# Side-chain swaps in an antibody Fv against a PABC domain

A tyrosine on the last helix of the target offers a binder both an aromatic ring to lean on and a hydroxyl to hydrogen-bond. It belongs to a mostly helical site on the PABC domain of the cytoplasmic and nuclear polyadenylate-binding protein from Neosartorya fischeri. All structures and binding outcomes here are computed, not measured.

Target sequence: TGGLTAQTLNAVPPPQQKQMLGEALYPKIQAQQPELAGKITGMLLEMDNTELLGLLEDEEALRAKVDEALSVYDEYMK

Starting Fv, numbered sequentially along each chain: VH: QVQLVQSGAEVKKPGASVKVSCKAFGYTFTVYFLHWVRQAPGQGLEWVGWIDPDDSKTNYAQKFQGRVTMTRDTSISTAYMELSRLRSDDTAVYYCAREALLFRNYDIWGQGTMVTVSS VL: DIQMTQSPSSVSASVGDRVTIACRASESVRDVLNWYQQRPGKAPQLLIYAASRLQSGVPSRFSGSGSGTDFTLTINSLQPEDFATYYCQQFYKGRATFGGGTKLEIK

Folding the sequences together gives this model.
Amino acid sequence: TGGLTAQTLNAVPPPQQKQMLGEALYPKIQAQQPELAGKITGMLLEMDNTELLGLLEDEEALRAKVDEALSVYDEYMK
Amino acid sequence: QVQLVQSGAEVKKPGASVKVSCKAFGYTFTVYFLHWVRQAPGQGLEWVGWIDPDDSKTNYAQKFQGRVTMTRDTSISTAYMELSRLRSDDTAVYYCAREALLFRNYDIWGQGTMVTVSS
Amino acid sequence: DIQMTQSPSSVSASVGDRVTIACRASESVRDVLNWYQQRPGKAPQLLIYAASRLQSGVPSRFSGSGSGTDFTLTINSLQPEDFATYYCQQFYKGRATFGGGTKLEIK
Repeated sequence: TGGLTAQTLNAVPPPQQKQMLGEALYPKIQAQQPELAGKITGMLLEMDNTELLGLLEDEEALRAKVDEALSVYDEYMK
Repeated sequence: QVQLVQSGAEVKKPGASVKVSCKAFGYTFTVYFLHWVRQAPGQGLEWVGWIDPDDSKTNYAQKFQGRVTMTRDTSISTAYMELSRLRSDDTAVYYCAREALLFRNYDIWGQGTMVTVSS
Repeated sequence: DIQMTQSPSSVSASVGDRVTIACRASESVRDVLNWYQQRPGKAPQLLIYAASRLQSGVPSRFSGSGSGTDFTLTINSLQPEDFATYYCQQFYKGRATFGGGTKLEIK
């Protein structure tokens, strides 16, 4: 499970919250999508922080959301 | 805090070119696509195209293909739209807008840049 | 490209009224349909995305519905600040198109 919590996140100002979430998400996303990890992380950060915390705790949900983001991105590239 | 700030108004003659800038503040510039949308006086919104600031890939509306070039400078978080061979019907306010890529909408808009083309 | 037909082109209404604006796509855009509000002299602002999702900070009197080709924006209990022009926009396959706009005027 992830180490970042709602309590830890709420202790910092909102701009830093997204940075913390991105830093936590990136290595997990990179394991699934090495070439597009940065883009996919950025896309997922568009979601609410509560949803992102849930993804950090649920590898299967994260994998599914990464696949969804990839599908959206691929439509732009075709 | 998140905002897009565009360059000032331009007055051009037919046949000339114009280059409008759009500087991003408060977010990671390379993460979101930037679009350009224009609006002729008294008229509706018209999509011009988008640029992915990460790799400079672009997609232009067919009407502008061959006349528009979108670029960016990531070191200053700034996107540019250049429109060449200007005609009087290119007179419009040109907006840049940030696309929330996952949700496919324009959540942040620049203030607009008036470009007037007259002889 | 997908054409968006918006109706009516203008509507006159009073404060407190319920107003409905329609948008039709020439082919399915699924739910990738957005609504923007533009006040005179200002840039457009996002109201609704994904056909029915309310953007943060937008009053709950605004709602959107529809999928595929037919979409509706509804404003309940019209307020003075709602008199503006409204645009629908699809962005289904990476190339955006807008409806022609609906100007909402005070009666």

In the starting model, both antibody chains surround target Y76. The backbone of CDR-H3 hydrogen-bonds to target E46, and heavy-chain D52 forms a salt bridge with target K39.

## Trial 1: heavy-chain W to L at position 50

Heavy-chain W50, in CDR-H2, rests against target Y76. Predicted binding deteriorates after the swap to leucine, and the starting design stays. The variant cannot be placed reliably on the target, so any role for the lost ring surface remains an inference.

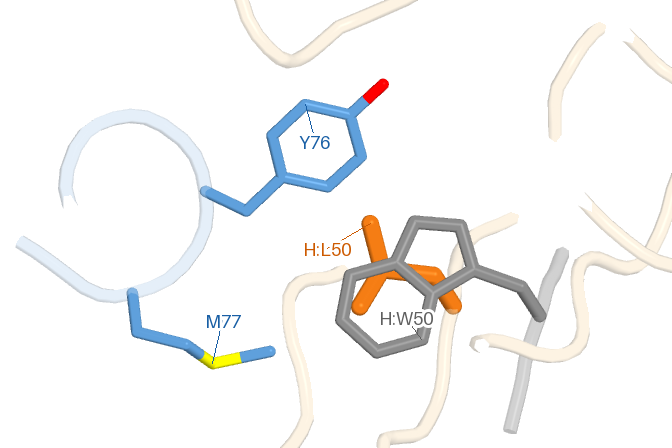
Heavy-chain W to L at position 50 near target Y76 and M77, with the old side chain gray, the new one orange and target residues blue. Only one of the repeated predictions is pictured each time, with dashes for its possible hydrogen bonds; the text goes by what most predictions agree on, which may be fewer bonds.

## Trial 2: heavy-chain A to K at position 100

Heavy-chain A100, in CDR-H3, only grazes target E46. With lysine, modelled association is strongly favored over the start, making this the best design so far. K100 lies against E46, while heavy-chain Y32 loses that contact. Closer packing between CDR-H3 and the glutamate may explain the gain; the charges are complementary, but no salt bridge appears.

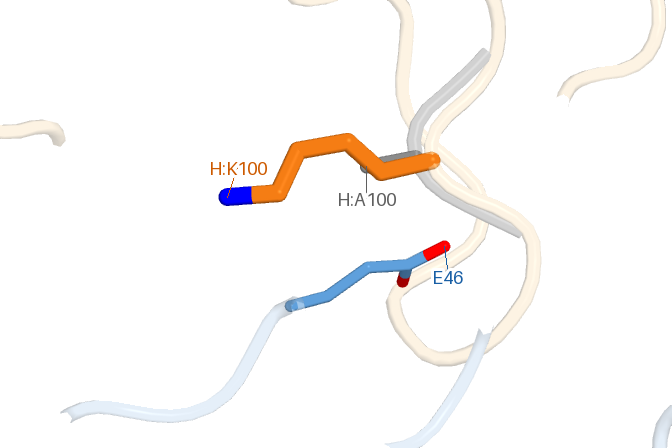
Heavy-chain A to K at position 100 beside target E46.

## Trial 3: heavy-chain E to D at position 99, K to A at 100 and F to K at 103

In CDR-H3, E99 hydrogen-bonds to target Y76, K100 contacts target E46, and F103 covers target E46 and M47. The variant should bind slightly less avidly than the best design so far and is set aside. D99 keeps the hydrogen bond, A100 still meets E46, and K103 trades M47 for hydrogen bonds with E46. These contacts may cushion the removal of K100.

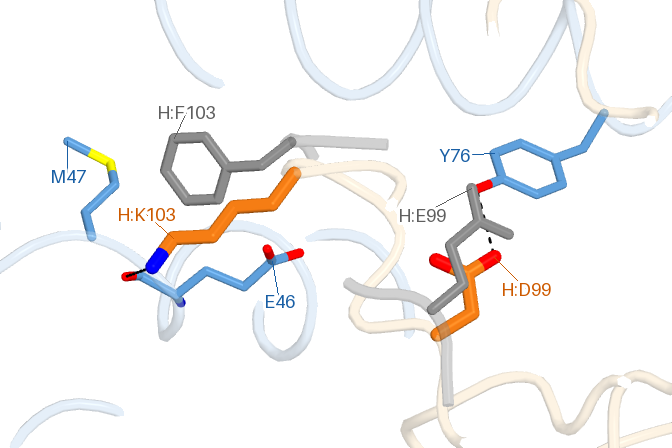
Heavy-chain F to K at position 103 and E to D at 99, with target E46, M47 and Y76.

## Trial 4: heavy-chain V to W at position 31, E to N at 99, K to A at 100 and F to R at 103

V31, in CDR-H1, only brushes target K39 and G42. Heavy-chain E99 engages target Y76, while K100 and F103 meet target E46. Predicted binding improves, and all four swaps are carried forward.

W31 spreads across target G22, Y26, G38, T41 and L45. Glycines leave a helix face exposed, which plausibly suits a broad, flat ring. R103 hydrogen-bonds with E46, and N99 has no stable contact. No single swap can be credited.

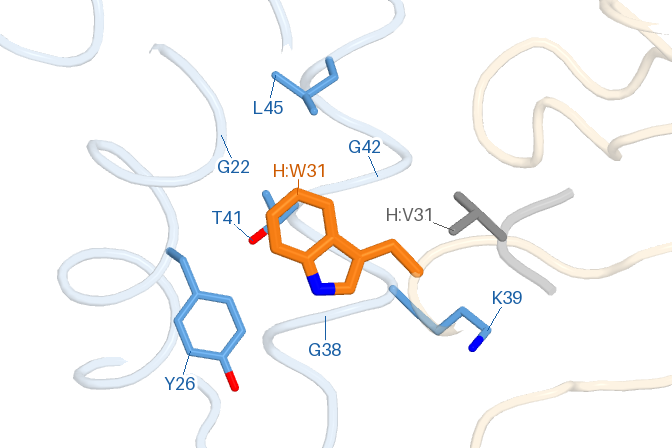
Heavy-chain V to W at position 31 among target G22, Y26, G38, T41 and L45.

## Trial 5: heavy-chain Y to S at position 27, T to A at 30 and D to Q at 54

Heavy-chain Y27 and D54 lightly touch target Q19 and K39, respectively, and the T30 backbone hydrogen-bonds to K39. Computed association is strongly disfavored relative to the best design so far, which stays. A30 keeps the backbone bond, S27 disengages, and Q54 reaches the backbone of target E35. Losing a negative charge near K39, or support for CDR-H1, could be responsible.

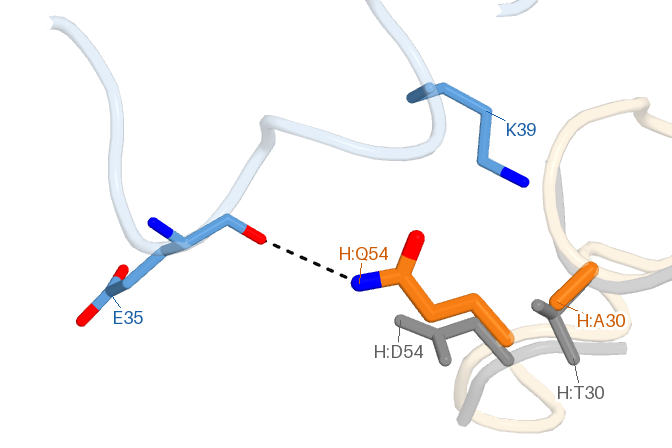
Heavy-chain T to A at position 30 and D to Q at 54, with target E35 and K39.

## Trial 6: light-chain K to R at position 93

Light-chain K93, in CDR-L3, skims target E75 and Y76. The arginine variant should bind about as avidly as the best design so far and is not kept. R93 preserves the charge and only grazes Y76, which probably explains the indifference.

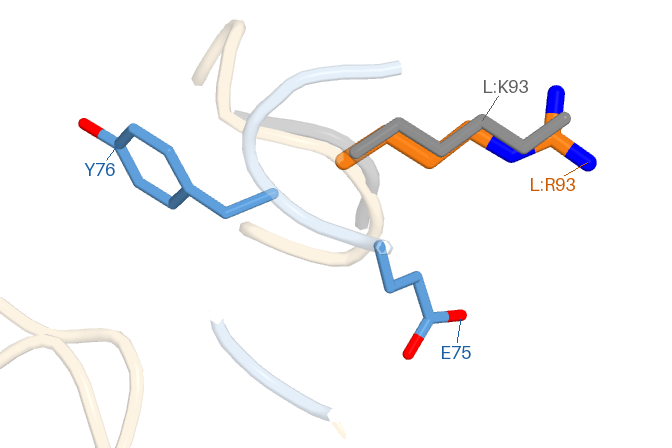
Light-chain K to R at position 93 near target E75 and Y76.

## Trial 7: light-chain F to L at position 91

Light-chain F91, also in CDR-L3, makes marginal contact with target Y76. Predicted binding remains comparable with leucine, so phenylalanine stays. L91 fits more closely against Y76, but either hydrophobic side chain seems adequate.

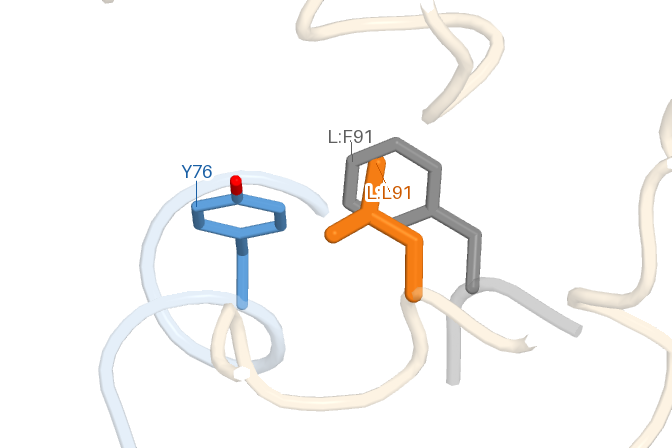
Light-chain F to L at position 91 beside target Y76.

## Trial 8: light-chain R to G at position 30, F to L at 91, Y to I at 92 and K to R at 93

R30, in CDR-L1, forms a salt bridge with target E75, and the other three residues brush target E75 or Y76. Modelled association is on par with the best design so far, and no swap is retained. G30 and L91 make no lasting contact, while I92 and R93 stay peripheral. The bridge appears dispensable, as exposed ion pairs often are.

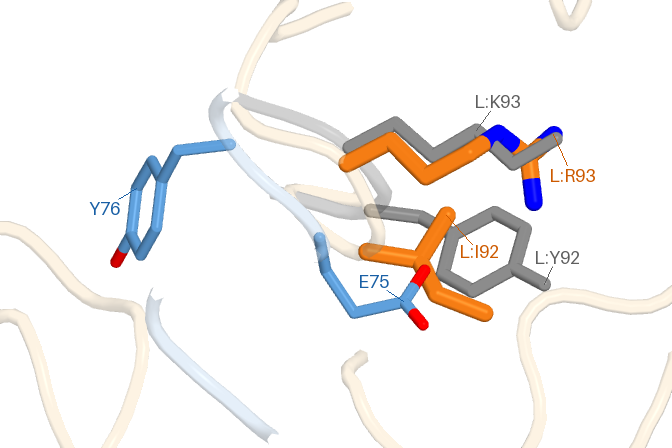
Light-chain K to R at position 93 and Y to I at 92, with target E75 and Y76.

## Trial 9: heavy-chain W to L at position 31 and R to L at 103; light-chain F to L at 91

Heavy-chain W31 covers the patch around target G38, and R103 bonds with target E46; light-chain F91 grazes target Y76. The variant should bind about as avidly as the best design so far, which stands. L31 contacts target K39 instead, L103 keeps the backbone bond to E46, and L91 disengages. A new salt bridge from heavy-chain D54 to K39 may help offset the missing ring.

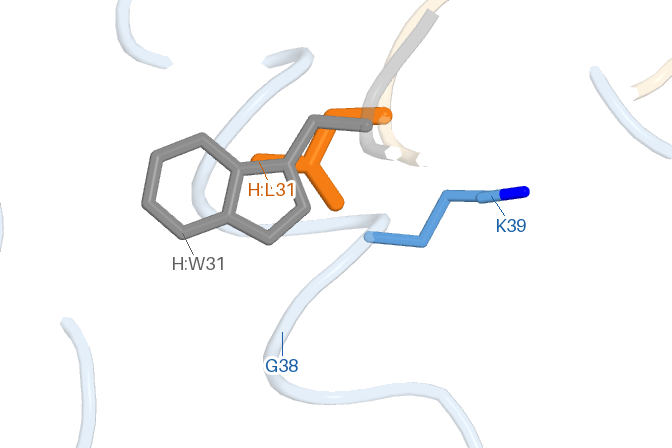
Heavy-chain W to L at position 31 near target G38 and K39, with the old binder overlaid on the new pose.

## Trial 10: heavy-chain Y to V at position 32, L to V at 101 and R to Y at 104

Heavy-chain Y32 rests on target G42, and R104 pairs with target E75. Heavy-chain L101 sits among target M43, Y73 and Y76, its backbone bonded to E46. Predicted binding deteriorates sharply, and the swaps are dropped. V101 loses Y73 and the backbone bond, V32 leaves G42, and Y104 exchanges the salt bridge for contact with target V72 and Y76. Shorter side chains may underfill the site, though no cause is isolated.

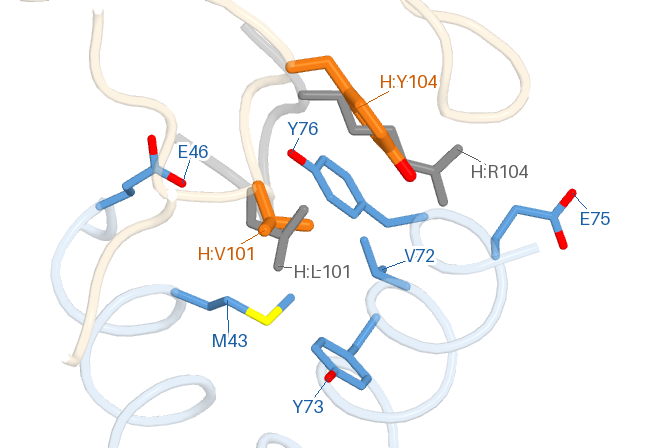
Heavy-chain L to V at position 101 and R to Y at 104, with target M43, E46, Y73, E75 and Y76.

## Trial 11: light-chain G to A at position 94

Light-chain G94, in CDR-L3, scarcely reaches target Y76. With alanine, computed association is on par with the best design so far, and glycine stays. A94 only brushes target Y76 and K78, so its methyl group probably buries little surface.

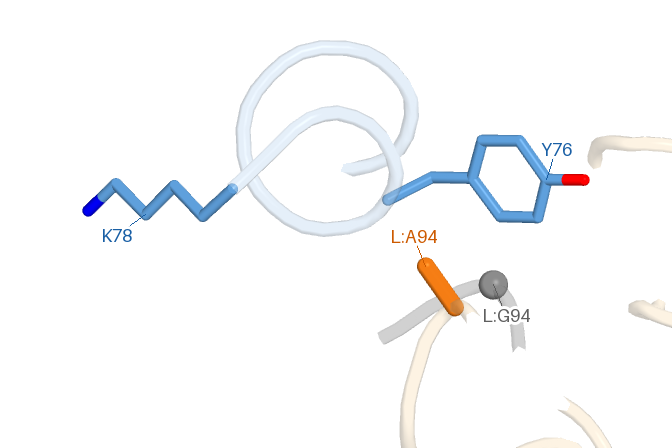
Light-chain G to A at position 94 near target Y76 and K78.

## Trial 12: light-chain F to Y at position 91

Light-chain F91 lies just within reach of target Y76. The tyrosine variant should bind about as avidly as the best design so far and is not adopted. Y91 both presses against Y76 and hydrogen-bonds to it, but the bond may merely repay the cost of taking a hydroxyl out of water.

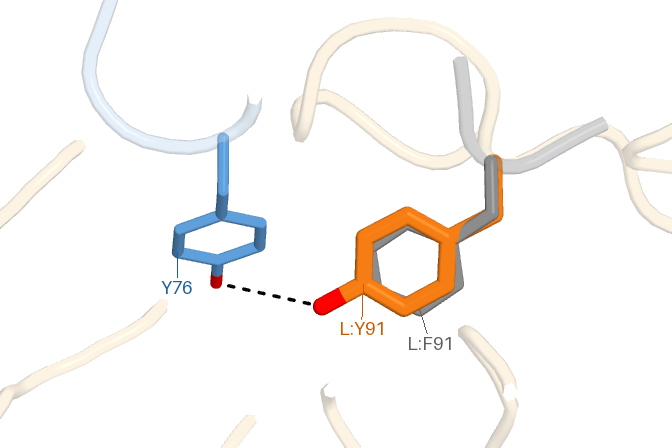
Light-chain F to Y at position 91 beside target Y76.

## Trial 13: heavy-chain W to E at position 31 and Y to Q at 32; light-chain K to Y at 93 and G to W at 94

Heavy-chain W31 and Y32 cover the target's glycine-rich patch, while light-chain K93 and G94 skim target Y76. Predicted binding deteriorates, and nothing is carried forward. E31 contacts only target G42, and Y93 has no stable partner. Q32 hydrogen-bonds to target G42 and E46, and W94 engages target Y76 and K78. These additions may not compensate for putting a charge where the tryptophan lay.

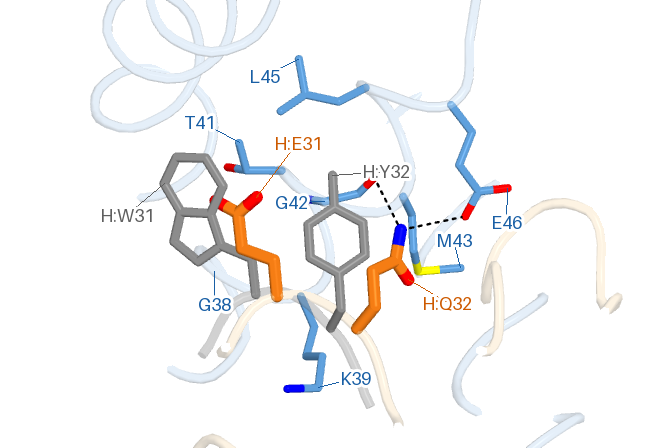
Heavy-chain W to E at position 31 and Y to Q at 32, with target G38, T41, G42, L45 and E46.

## Trial 14: heavy-chain F to L at position 33; light-chain F to L at 91 and G to A at 94

Heavy-chain F33, in CDR-H1, contacts target K39 and M77, and both light-chain residues graze target Y76. Modelled association is favored over the best design so far, and all three swaps are kept.

L33 retains M77, L91 and A94 settle against Y76, and A94 forms a backbone-to-backbone hydrogen bond with it. Each light-chain swap is neutral alone, which suggests that the smaller L33, by itself or together with them, permits a closer fit.

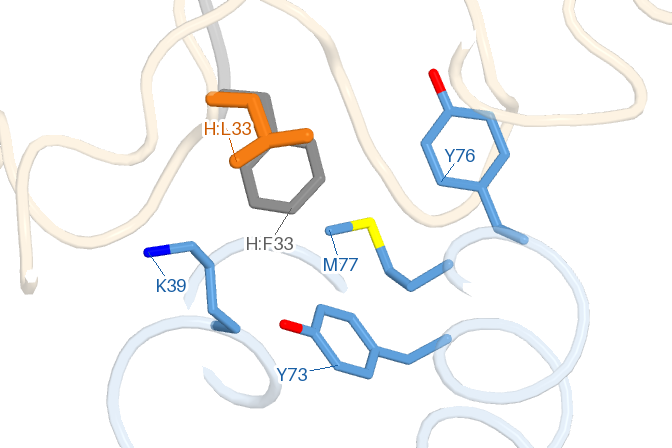
Heavy-chain F to L at position 33 among target K39, Y73, Y76 and M77.

## Trial 15: light-chain K to R at position 93

Light-chain K93 now hydrogen-bonds to the backbone of target E75 and lies near the positive target K78. With arginine, the Fv should bind about as avidly as the best design so far, so lysine stays. R93 gives up the bond and leans on K78, apparently an even trade that leaves the like charges close.

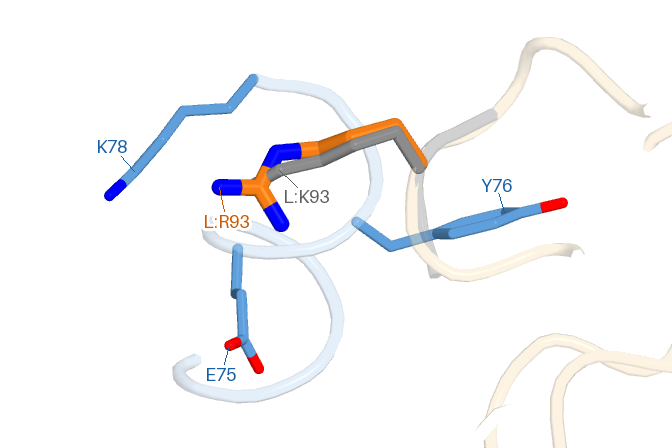
Light-chain K to R at position 93 near target E75, Y76 and K78.

## Trial 16: heavy-chain W to I at position 31; light-chain K to S at 93 and A to G at 94

Heavy-chain W31 spans the glycine-rich patch, while light-chain K93 and A94 bond to the target backbone at E75 and Y76. Predicted binding deteriorates greatly, and the variant is discarded. The pose shifts, and all three new residues make only glancing contacts. Loosening two parts of the interface together probably accounts for the large loss.

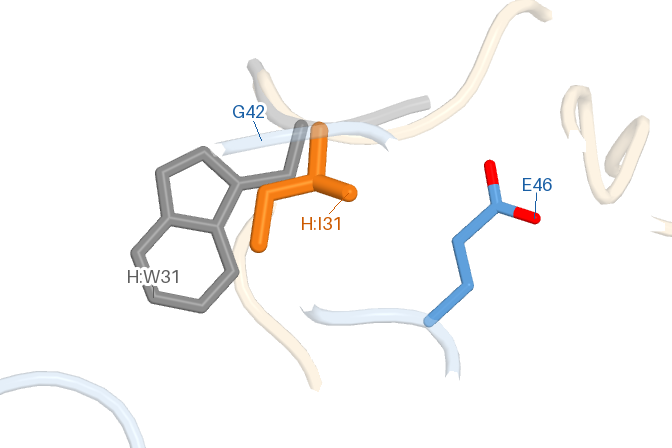
Heavy-chain W to I at position 31 near target G42 and E46, with the old binder overlaid on the new pose.

## Trial 17: heavy-chain R to N at position 103

Heavy-chain R103 lies against target E46 and hydrogen-bonds with it. With asparagine, computed association is on par with the best design so far, and arginine stays. N103 bonds to E46 through both backbone and side chain, suggesting that a positive charge is unnecessary here.

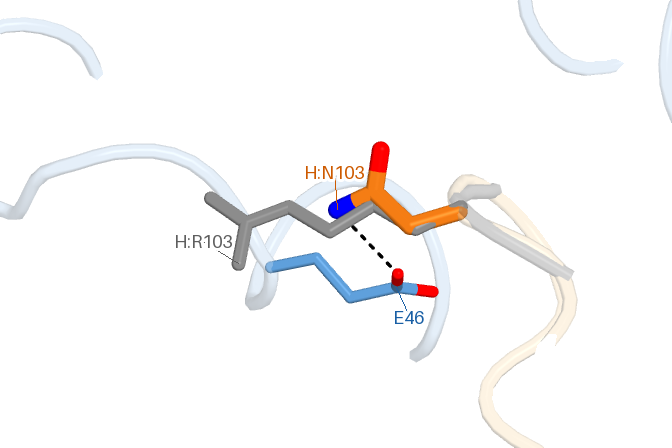
Heavy-chain R to N at position 103 beside target E46.

## Trial 18: light-chain L to F at position 91

Light-chain L91 rests against target Y76. With phenylalanine restored, the Fv should bind about as avidly as the best design so far, which keeps leucine. F91 makes the same contact, so leucine seems inessential to the gain in trial 14.

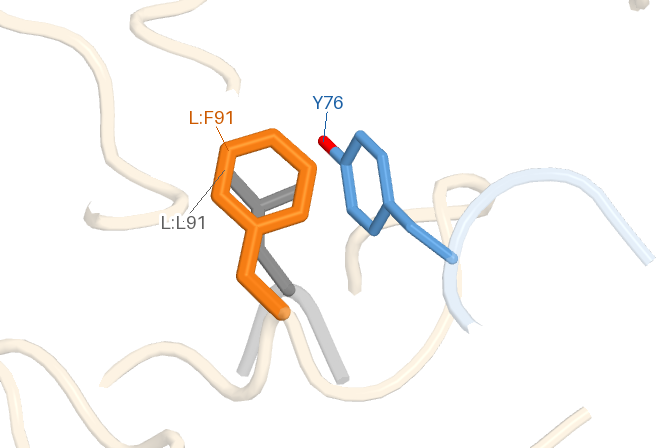
Light-chain L to F at position 91 beside target Y76.

## Trial 19: heavy-chain W to V at position 31, L to F at 33 and R to F at 103

Heavy-chain W31 covers the glycine-rich patch, L33 touches target M77, and R103 bonds with target E46. Predicted binding deteriorates steeply, and the swaps are not kept. V31 only skims the patch, F33 contacts target K39, Y73 and Y76, and F103 retains its backbone bond to E46. Lost coverage at position 31 likely contributes, although the effects cannot be separated.

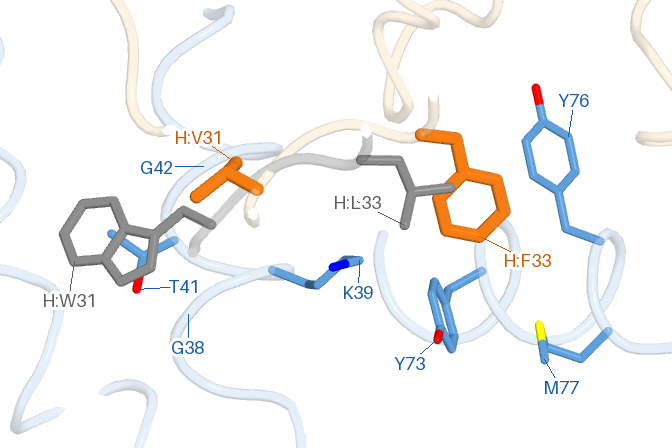
Heavy-chain W to V at position 31 and L to F at 33, with target G38, K39, G42, Y73, Y76 and M77.

## The resulting design and the target's preferences

The overall best is the design from trial 14, which has a confidently modelled interface and is predicted to bind far better than the start. It differs from the start by heavy-chain W31, L33, N99 and R103 and light-chain L91 and A94.

Final Fv: VH: QVQLVQSGAEVKKPGASVKVSCKAFGYTFTWYLLHWVRQAPGQGLEWVGWIDPDDSKTNYAQKFQGRVTMTRDTSISTAYMELSRLRSDDTAVYYCARNALLRRNYDIWGQGTMVTVSS VL: DIQMTQSPSSVSASVGDRVTIACRASESVRDVLNWYQQRPGKAPQLLIYAASRLQSGVPSRFSGSGSGTDFTLTINSLQPEDFATYYCQQLYKARATFGGGTKLEIK

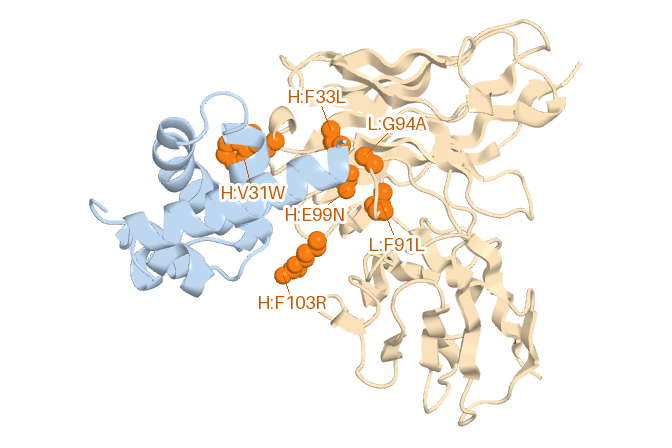
The whole final complex, with the target pale blue, the binder pale orange and side chains that differ from the start as orange spheres.

The predictions favor an interface carried mainly by the heavy chain. Tryptophan at heavy-chain position 31 covers the patch around target G22, G38 and G42. Leucine is tolerated in one combination, whereas variants that replace the tryptophan with valine, isoleucine or glutamate fare worse, always alongside other swaps. Nearby, the favored design has heavy-chain Y32 on target G42, heavy-chain L33 and W50 on target M77, and an acidic heavy-chain D52 facing target K39.

In CDR-H3, the models favor leucines at positions 101 and 102 against target M43, with the backbone of positions 101 to 103 hydrogen-bonding to target E46. Heavy-chain position 103 accepts arginine or asparagine. The light chain is more permissive: position 91 takes leucine or an aromatic ring beside target Y76, position 93 takes lysine or arginine, and alanine at 94 belongs to the favored combination.

The clearest swap to avoid is heavy-chain W to L at position 50. The predictions also disfavor jointly replacing heavy-chain Y32, L101 and R104, or Y27, T30 and D54, with the residues tried. Overall, they favor preserving close packing across the target's helices, and an added hydrogen bond alone need not bring a gain.